Designing a minibinder for an ECF-family sigma factor

The target is an RNA polymerase sigma-70 factor of the ECF family, from Prevotellaceae.

Target sequence: MINHQFITNYYITHRDELLTYVSTRLGGRAEAEDVVQNVFLRLLTSTKLITETTLPALAYTTARHMICDFYRRRIYANDYEHYIREVCSEELSADSVYSIREITEQLERGLARLPENCREVYRLHIYDGMKVSEISDFLGENYKSVEYRLGTARKAMRQYLRAI

Starting minibinder: GPKSEEDIVNIRHRVSVGGEEDLEGASEAQKKKYKEKTEKYDEKKEEARELLKNKASYKERREFFKRLWELTKEMNDLLEEIEKALN

Modelled complex:
Amino acid sequence: MINHQFITNYYITHRDELLTYVSTRLGGRAEAEDVVQNVFLRLLTSTKLITETTLPALAYTTARHMICDFYRRRIYANDYEHYIREVCSEELSADSVYSIREITEQLERGLARLPENCREVYRLHIYDGMKVSEISDFLGENYKSVEYRLGTARKAMRQYLRAI
Amino acid sequence: GPKSEEDIVNIRHRVSVGGEEDLEGASEAQKKKYKEKTEKYDEKKEEARELLKNKASYKERREFFKRLWELTKEMNDLLEEIEKALN
């Protein structure tokens, strides 16, 4: 599967939005541009299946990892943990940053347990907020089949997430 | 994209709750209770959208989204009760 076209389109469409997000967290535009470029390079070179529905969450999760890695790689005497806490705590102080990473990691682990035909329907609903009718039209598939697959996937995922 | 606090809350909600197919076989009392919680959640969500338009403070937004999460947990707990009763 070639991921280049929709990843490239996402970059073109959303680059400035992602750049603003990263800029506010790094305190420098040049460093932020490097991070944004490396996010898209990593997505473009990934051998994993990336869908249009999972791409935005993956881009921001990747960006957050690179922001944290950026500060880890800097040579700051004995203040590495303080520097990360000071800069990243504004970005990690709310559930917004931590929750995105946690949610994405937990969801993708649980999704690996689902049948393939259920995973795509579930991702479209969870990440893109699509209703059954919208998923049915998008995939060109029968409404009742999509409804059944989504219901099955939601139940299995709720059970998975409750157990961990 | 889905990078706002509202987007995170919405994802957590959609992961935790069910659709009409999850309520098949539930008692009419359970269905009514679930519907009432859904309506309360939707009302609170619309209030949150108004807060965002009015640029509510970080603290105000955090408290409001915390309440949405609590409602989500209540709905999830009710679904778990329903599922156990059906099994």

All structures and binding outcomes here are computed predictions, with no affinity measurement behind them.

The first variant, K3L/N76L, is far less likely to bind than the starting design, by the model. Binder K3 lies in a loop and has no regular partner, while N76, on helix 3, hydrogen-bonds to target R162. Leucine cannot make that side-chain bond, but the variant has no reliable bound structure, so neither substitution can be singled out. The starting design remains the baseline.

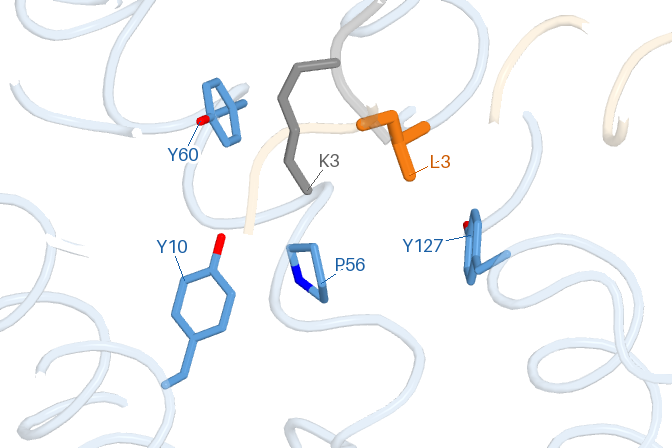
K3L overlaid on the earlier pose with target Y10, P56, Y60 and Y127, showing the old side chain in gray, the new one in orange and target residues in blue. Here and below, any dashes link polar atoms that lie close in one sampled model; the discussion ignores those that don't recur across predictions.

With R12K/R14L, predicted affinity decreases sharply. Both arginines sit on binder helix 1: R12 hydrogen-bonds to target S99 and rests on I103, while R14 bonds to the backbone of target H125 and I126. Lysine keeps the charge with less reach, and leucine has no side-chain donor at all. Losing these polar anchors may be why the model cannot place the variant, which is dropped.

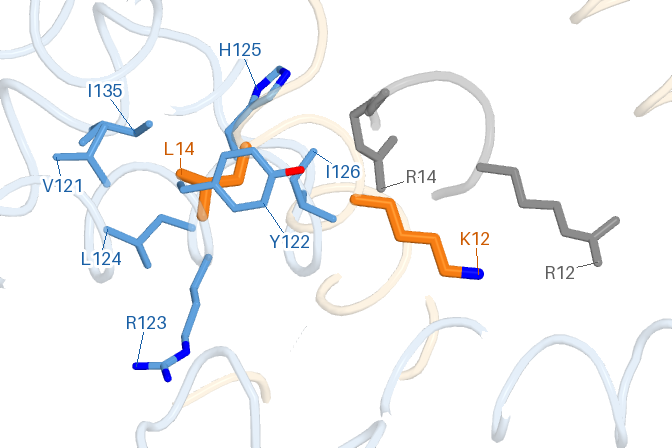
R12K/R14L overlaid on the earlier pose, with target Y122, H125 and I126.

V15Y/E21D is also expected to hurt greatly and is discarded. Binder V15, on helix 1, nestles against target L107 and I126, where a tyrosine ring may be too large. In the following loop, binder E21 lies near the like-charged target E147, and aspartate keeps that charge. Crowding at position 15 is a plausible cause, though there is no dependable pose to confirm it.

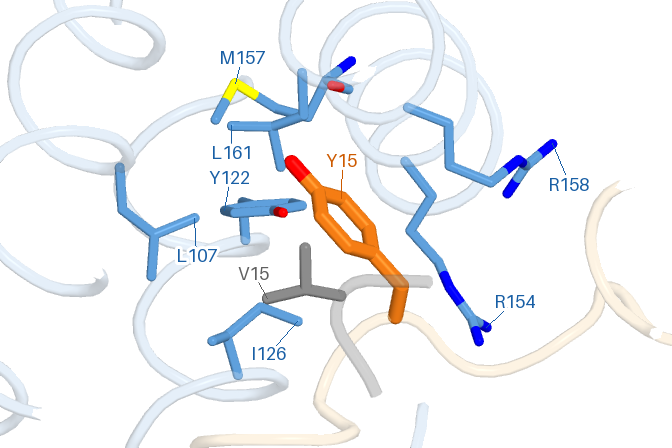
V15Y overlaid on the earlier pose, with target L107, Y122, I126 and M157.

K3R/N76D gives a much weaker predicted binder, so the baseline stays. Arginine preserves the charge at binder position 3, and aspartate at 76 could in principle pair with target R162 in place of the original hydrogen bond. Yet no convincing complex forms. An opposite charge near an arginine is evidently no guarantee of a better model.

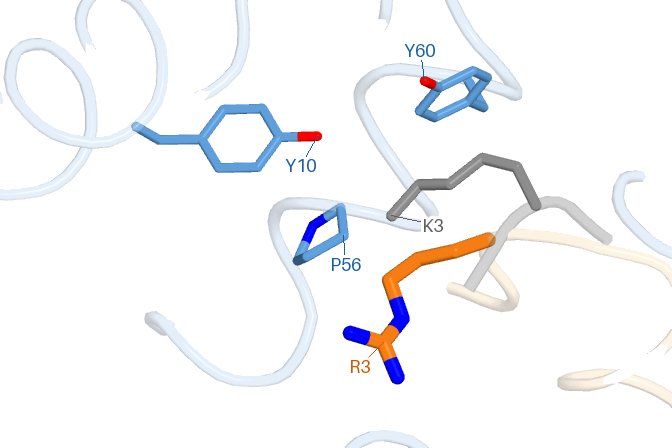
K3R overlaid on the earlier pose, with target Y10, P56 and Y60.

With S16V/N76L, the modelled interface improves. Binder S16, on helix 1, only grazes target R158, whereas V16 hydrogen-bonds to it through its backbone. L76 gives up the bond to target R162 and lies against R158, L161 and R162, whose side chains all offer nonpolar carbon for a leucine to cover.

The binder also shifts. Its V15 reaches target M157 and its W69 settles on L161 and I164, while its V17 loses backbone bonds to R154 and R158 and its R14 releases the H125 backbone. Since N76L fared badly alongside K3L, its effect seems to depend on context. Both substitutions enter the baseline.

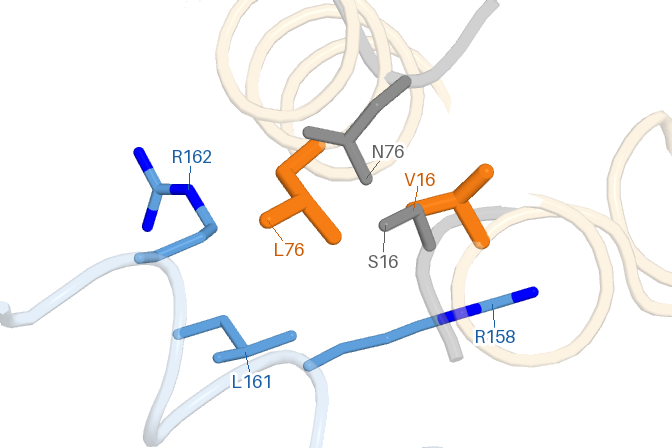
S16V/N76L with target R158, L161 and R162.

Y58K increases predicted affinity and is carried forward. The tyrosine, on binder helix 3, only brushes target D95 and Y98, and the lysine has no lasting contact. Nearby, binder R62 now lies against target Y98. Removing the ring may let that neighbor settle, which would make the benefit indirect.

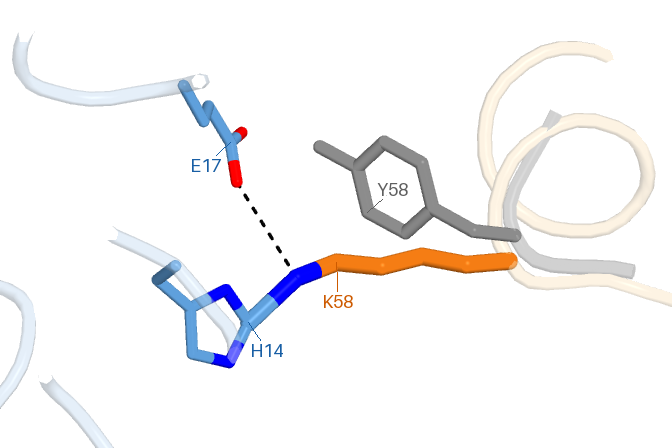
Y58K, with the previous binder overlaid on the new pose and target H14 and E17 drawn.

K3L/R67G is expected to help, and it becomes the baseline. Binder K3 now skims target I100, and L3 skims T104 as well, while binder E5 gains contact with I100. Position 67, on helix 3, stays clear of the target as either arginine or glycine. These small changes hardly explain the gain, but they show that leucine at position 3 is acceptable in this background.

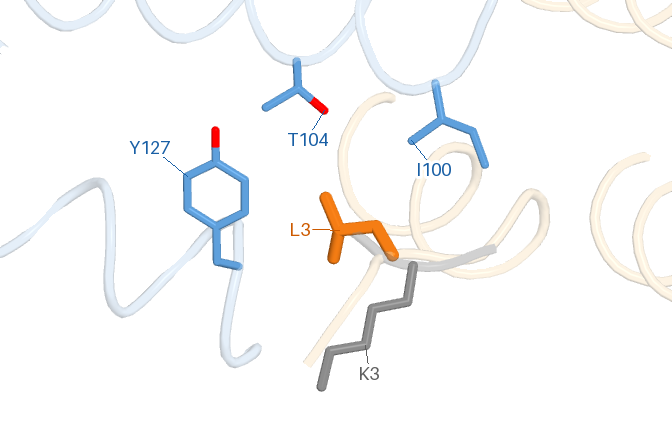
K3L with target I100, T104 and Y127.

Under L79F/E83S, the modelled interface deteriorates severely, and the variant is rejected. Both positions are on binder helix 3 and only lightly touch target R158 in the baseline. F79 presses against that arginine, S83 loses touch with the target, and binder D22 gains a salt bridge to target R154. The contacts do not account for so large a drop, although the added bulk or the loss of an acid beside an arginine-rich surface could contribute.

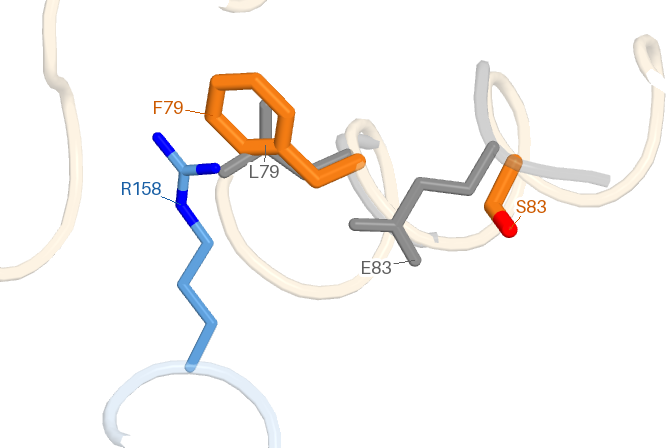
L79F/E83S, with the previous binder overlaid on the new pose and target R158 drawn.

F65L makes the design far less likely to bind, by the model. Binder F65, on helix 3, spreads its ring across target Y98, S99, I100 and I103, and with leucine there the model finds no trustworthy pose. This is a single substitution, so the attribution is clear. Leucine is hydrophobic too, which suggests that the patch needs the size or flat shape of the ring. F65 stays.

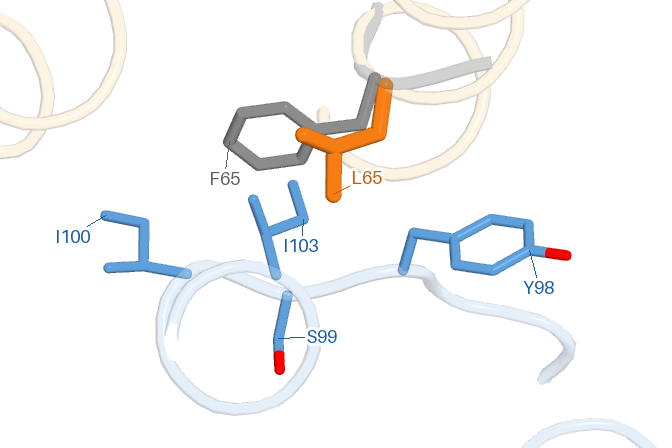
F65L overlaid on the earlier pose, with target Y98, S99, I100 and I103.

Predicted affinity decreases with R12K/K73Q, which is set aside. In the baseline, binder R12 hydrogen-bonds to target Q106, and K73, on helix 3, bonds to the backbone of target L161 and R162. In the variant, K12 turns to target I164, while Q73 keeps the L161 backbone bond and also bonds to and rests on R162.

The pose moves, so that binder E5 and I8 leave target I100 and binder R14 leaves H125, despite new contacts from L3 to target T104 and from E5 to target Y98. A lysine may suit the exposed carbonyls at the target's C-terminal end better than a neutral amide does, but either substitution could be responsible.

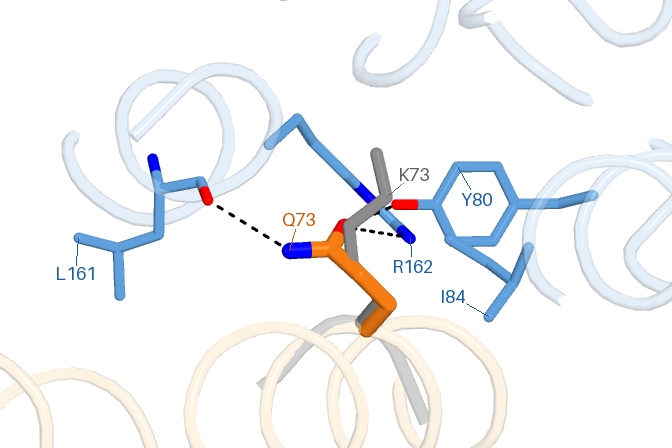
K73Q, with the previous binder overlaid on the new pose and target Y80, I84, L161 and R162 drawn.

K44F/K58N is expected to be a stronger binder and is adopted as the baseline. Neither position 44, on binder helix 2, nor position 58 holds a contact with the target before or after. Elsewhere, binder W69 gains target Q106 and binder E5 loses I100. The contacts leave this gain unexplained; a change in the binder's own packing or charge is possible.

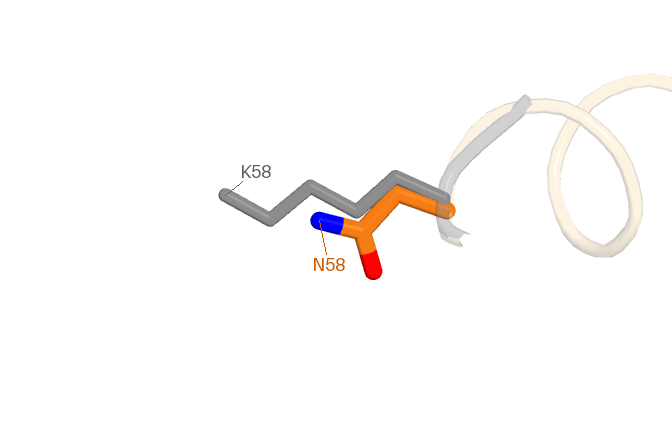
K58N, with the previous binder overlaid on the new pose and no target residue close enough to draw.

R12L/E74Q leaves predicted affinity about the same, and the baseline is kept. Binder L12 still leans on target I103, as the arginine does, but cannot hydrogen-bond to Q106. Position 74, on helix 3, has no target partner in either form. Binder L79 gains contact with target R158, while binder W69 leaves Q106 and binder E83 loses its salt bridges to R158 and R162. Those interactions therefore look dispensable here, or at least replaceable.

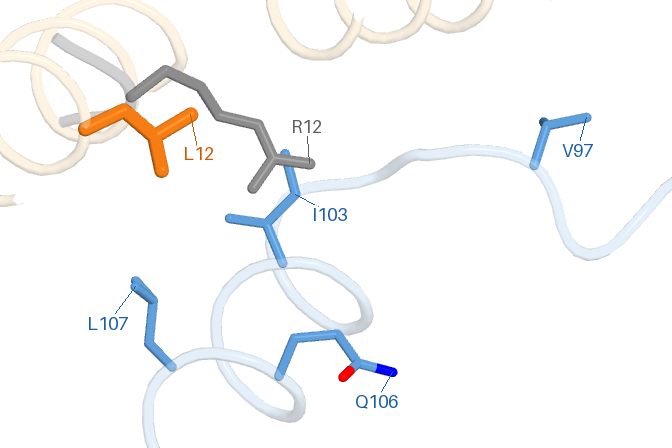
R12L with target V97, I103, Q106 and L107.

The modelled interface is essentially no better or worse with G1Y/R62V, which is not retained. Binder position 1 stays free of the target. V62 keeps the contact that R62 makes with target Y98 but gives up its salt bridge to E102. Binder V15 adds packing on target Y122, the L76 backbone bonds to target R162, and W69 leaves target Q106. Covering Y98 may matter more at position 62 than carrying a charge.

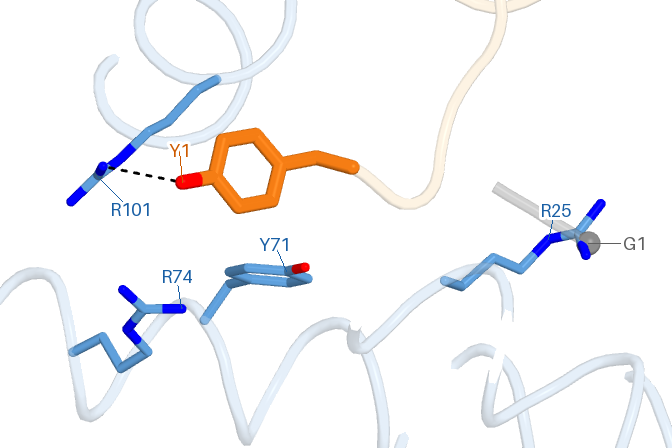
G1Y, with the previous binder overlaid on the new pose and target R25, Y71, R74 and R101 drawn.

V16P/L76N is expected to hurt badly and is abandoned. It yields no credible complex. Proline is likely to distort binder helix 1 just where the V16 backbone bonds to target R158, and asparagine removes the nonpolar side chain lying on target R158, L161 and R162. Either change could suffice.

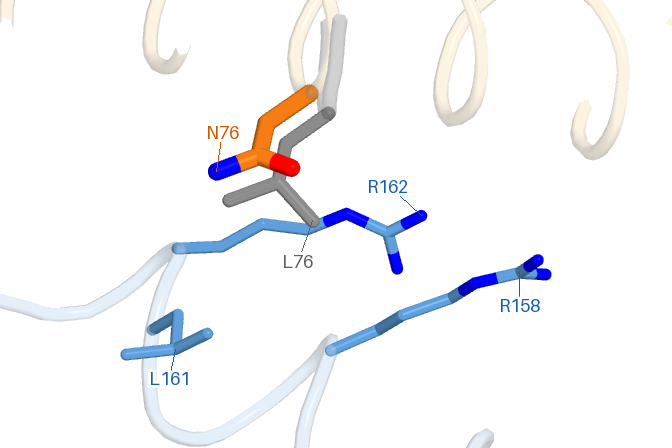
L76N overlaid on the earlier pose, with target R158, L161 and R162.

L76R alone causes a steep decrease in predicted affinity, so the leucine stays. The model can no longer dock the binder reliably. A long, positive side chain here would lie between target R158 and R162 and over L161, so repulsion and poorer packing are the likely causes. This variant isolates position 76 as sensitive in the present pose.

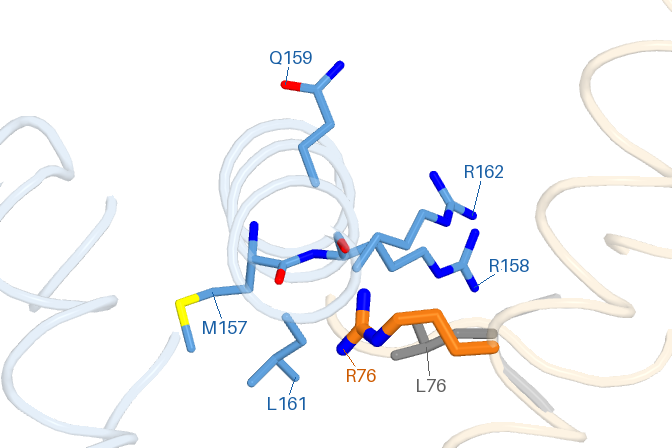
L76R overlaid on the earlier pose, with target M157, R158, L161 and R162.

R14N/L79Q is expected to be a far weaker binder and is passed over. Binder R14 bonds to the backbone of target I126 and lies along I126 and G129. The shorter N14 bonds to target Y122 and H125 instead, and through its backbone to R154. Q79, like the leucine, only grazes target R158 and R162.

Binder V15 loses target I126 and its backbone bond to Y122, and binder W69 loses V97. New contacts from L3 to target Y127 and from the V15 backbone to target R158 do not make up for this. R14 may hold helix 1 in register, which would also fit the result with R12K/R14L, though it is never changed alone.

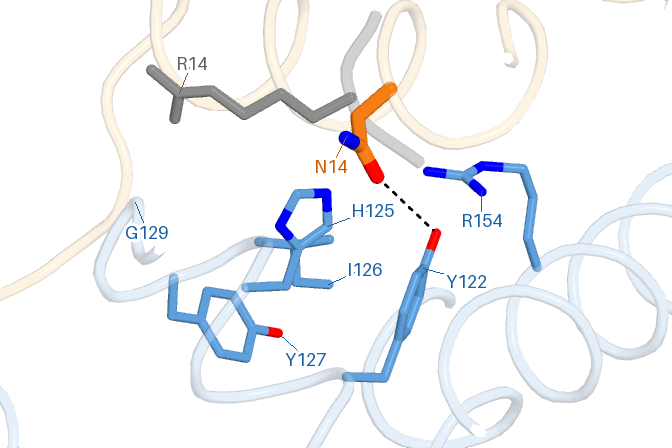
R14N with target Y122, H125, I126, G129 and R154.

With R12Y/K73H, the design is less likely to bind, by the model, and the baseline holds. Binder Y12 keeps target I103 but loses the bond to Q106. Whereas K73 bonds to the backbone of target L161, R162 and I164, H73 keeps only the L161 bond and rests on R162. Binder R62 and E83 lose their salt bridges, while L79 packs on target R158 and E80 pairs with target R162. Because the Q106 bond and those salt bridges have been lost before at little cost, suspicion falls on position 73, although the bulk of Y12 may also matter.

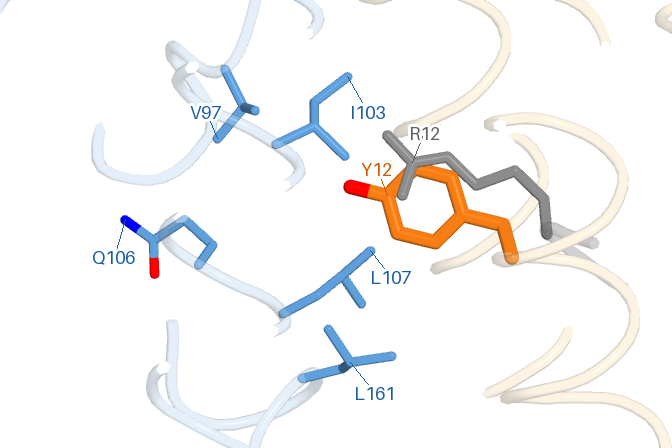
R12Y with target V97, I103, Q106, L107 and L161.

The best design overall is the baseline established by K44F/K58N. It differs from the start by K3L/S16V/K44F/Y58N/R67G/N76L, has a confidently modelled interface and is predicted to be a much stronger binder.

Final minibinder: GPLSEEDIVNIRHRVVVGGEEDLEGASEAQKKKYKEKTEKYDEFKEEARELLKNKASNKERREFFKGLWELTKEMLDLLEEIEKALN

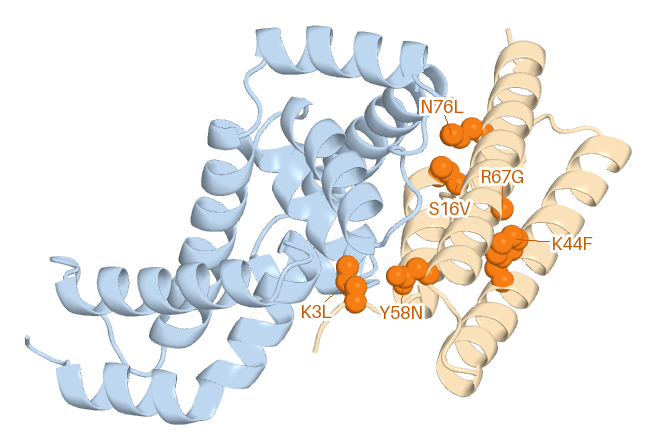
The final complex, with the target in pale blue, the binder in pale orange and side chains that differ from the start as orange spheres.

The predictions favor a binder whose helices 1 and 3 cover the target's nonpolar patches and bond to its exposed backbone. The clearest preferences are on helix 3: phenylalanine at 65 over target Y98 to I103, and leucine at 76 against target R158, L161 and R162. Between them, binder W69 covers target V97, Q106, L161 and I164, though it is never varied. Lysine at 73 appears best suited to the target's C-terminal backbone.

On helix 1, the predictions favor arginine at 14 reaching the backbone of target I126, a compact hydrophobic residue at 15 against target I126 and M157, and valine at 16 with its backbone bonded to target R158. These preferences come from paired substitutions and are less certain. Binder I8 and I11, also untested, cover target I100, I103 and Y127. Positions 12 and 62 accept leucine and valine respectively, which keep the packing on target I103 and Y98. Binder D22, E80 and E83 place acids by target R158 and R162, although the E83 salt bridges can be lost with little predicted cost.

The changes most clearly to avoid are leucine at 65 and arginine at 76. The predictions also argue, less directly, against shortening residue 14, placing tyrosine at 15 or proline at 16, replacing the lysine at 73, and combining a ring at 79 with loss of the acid at 83.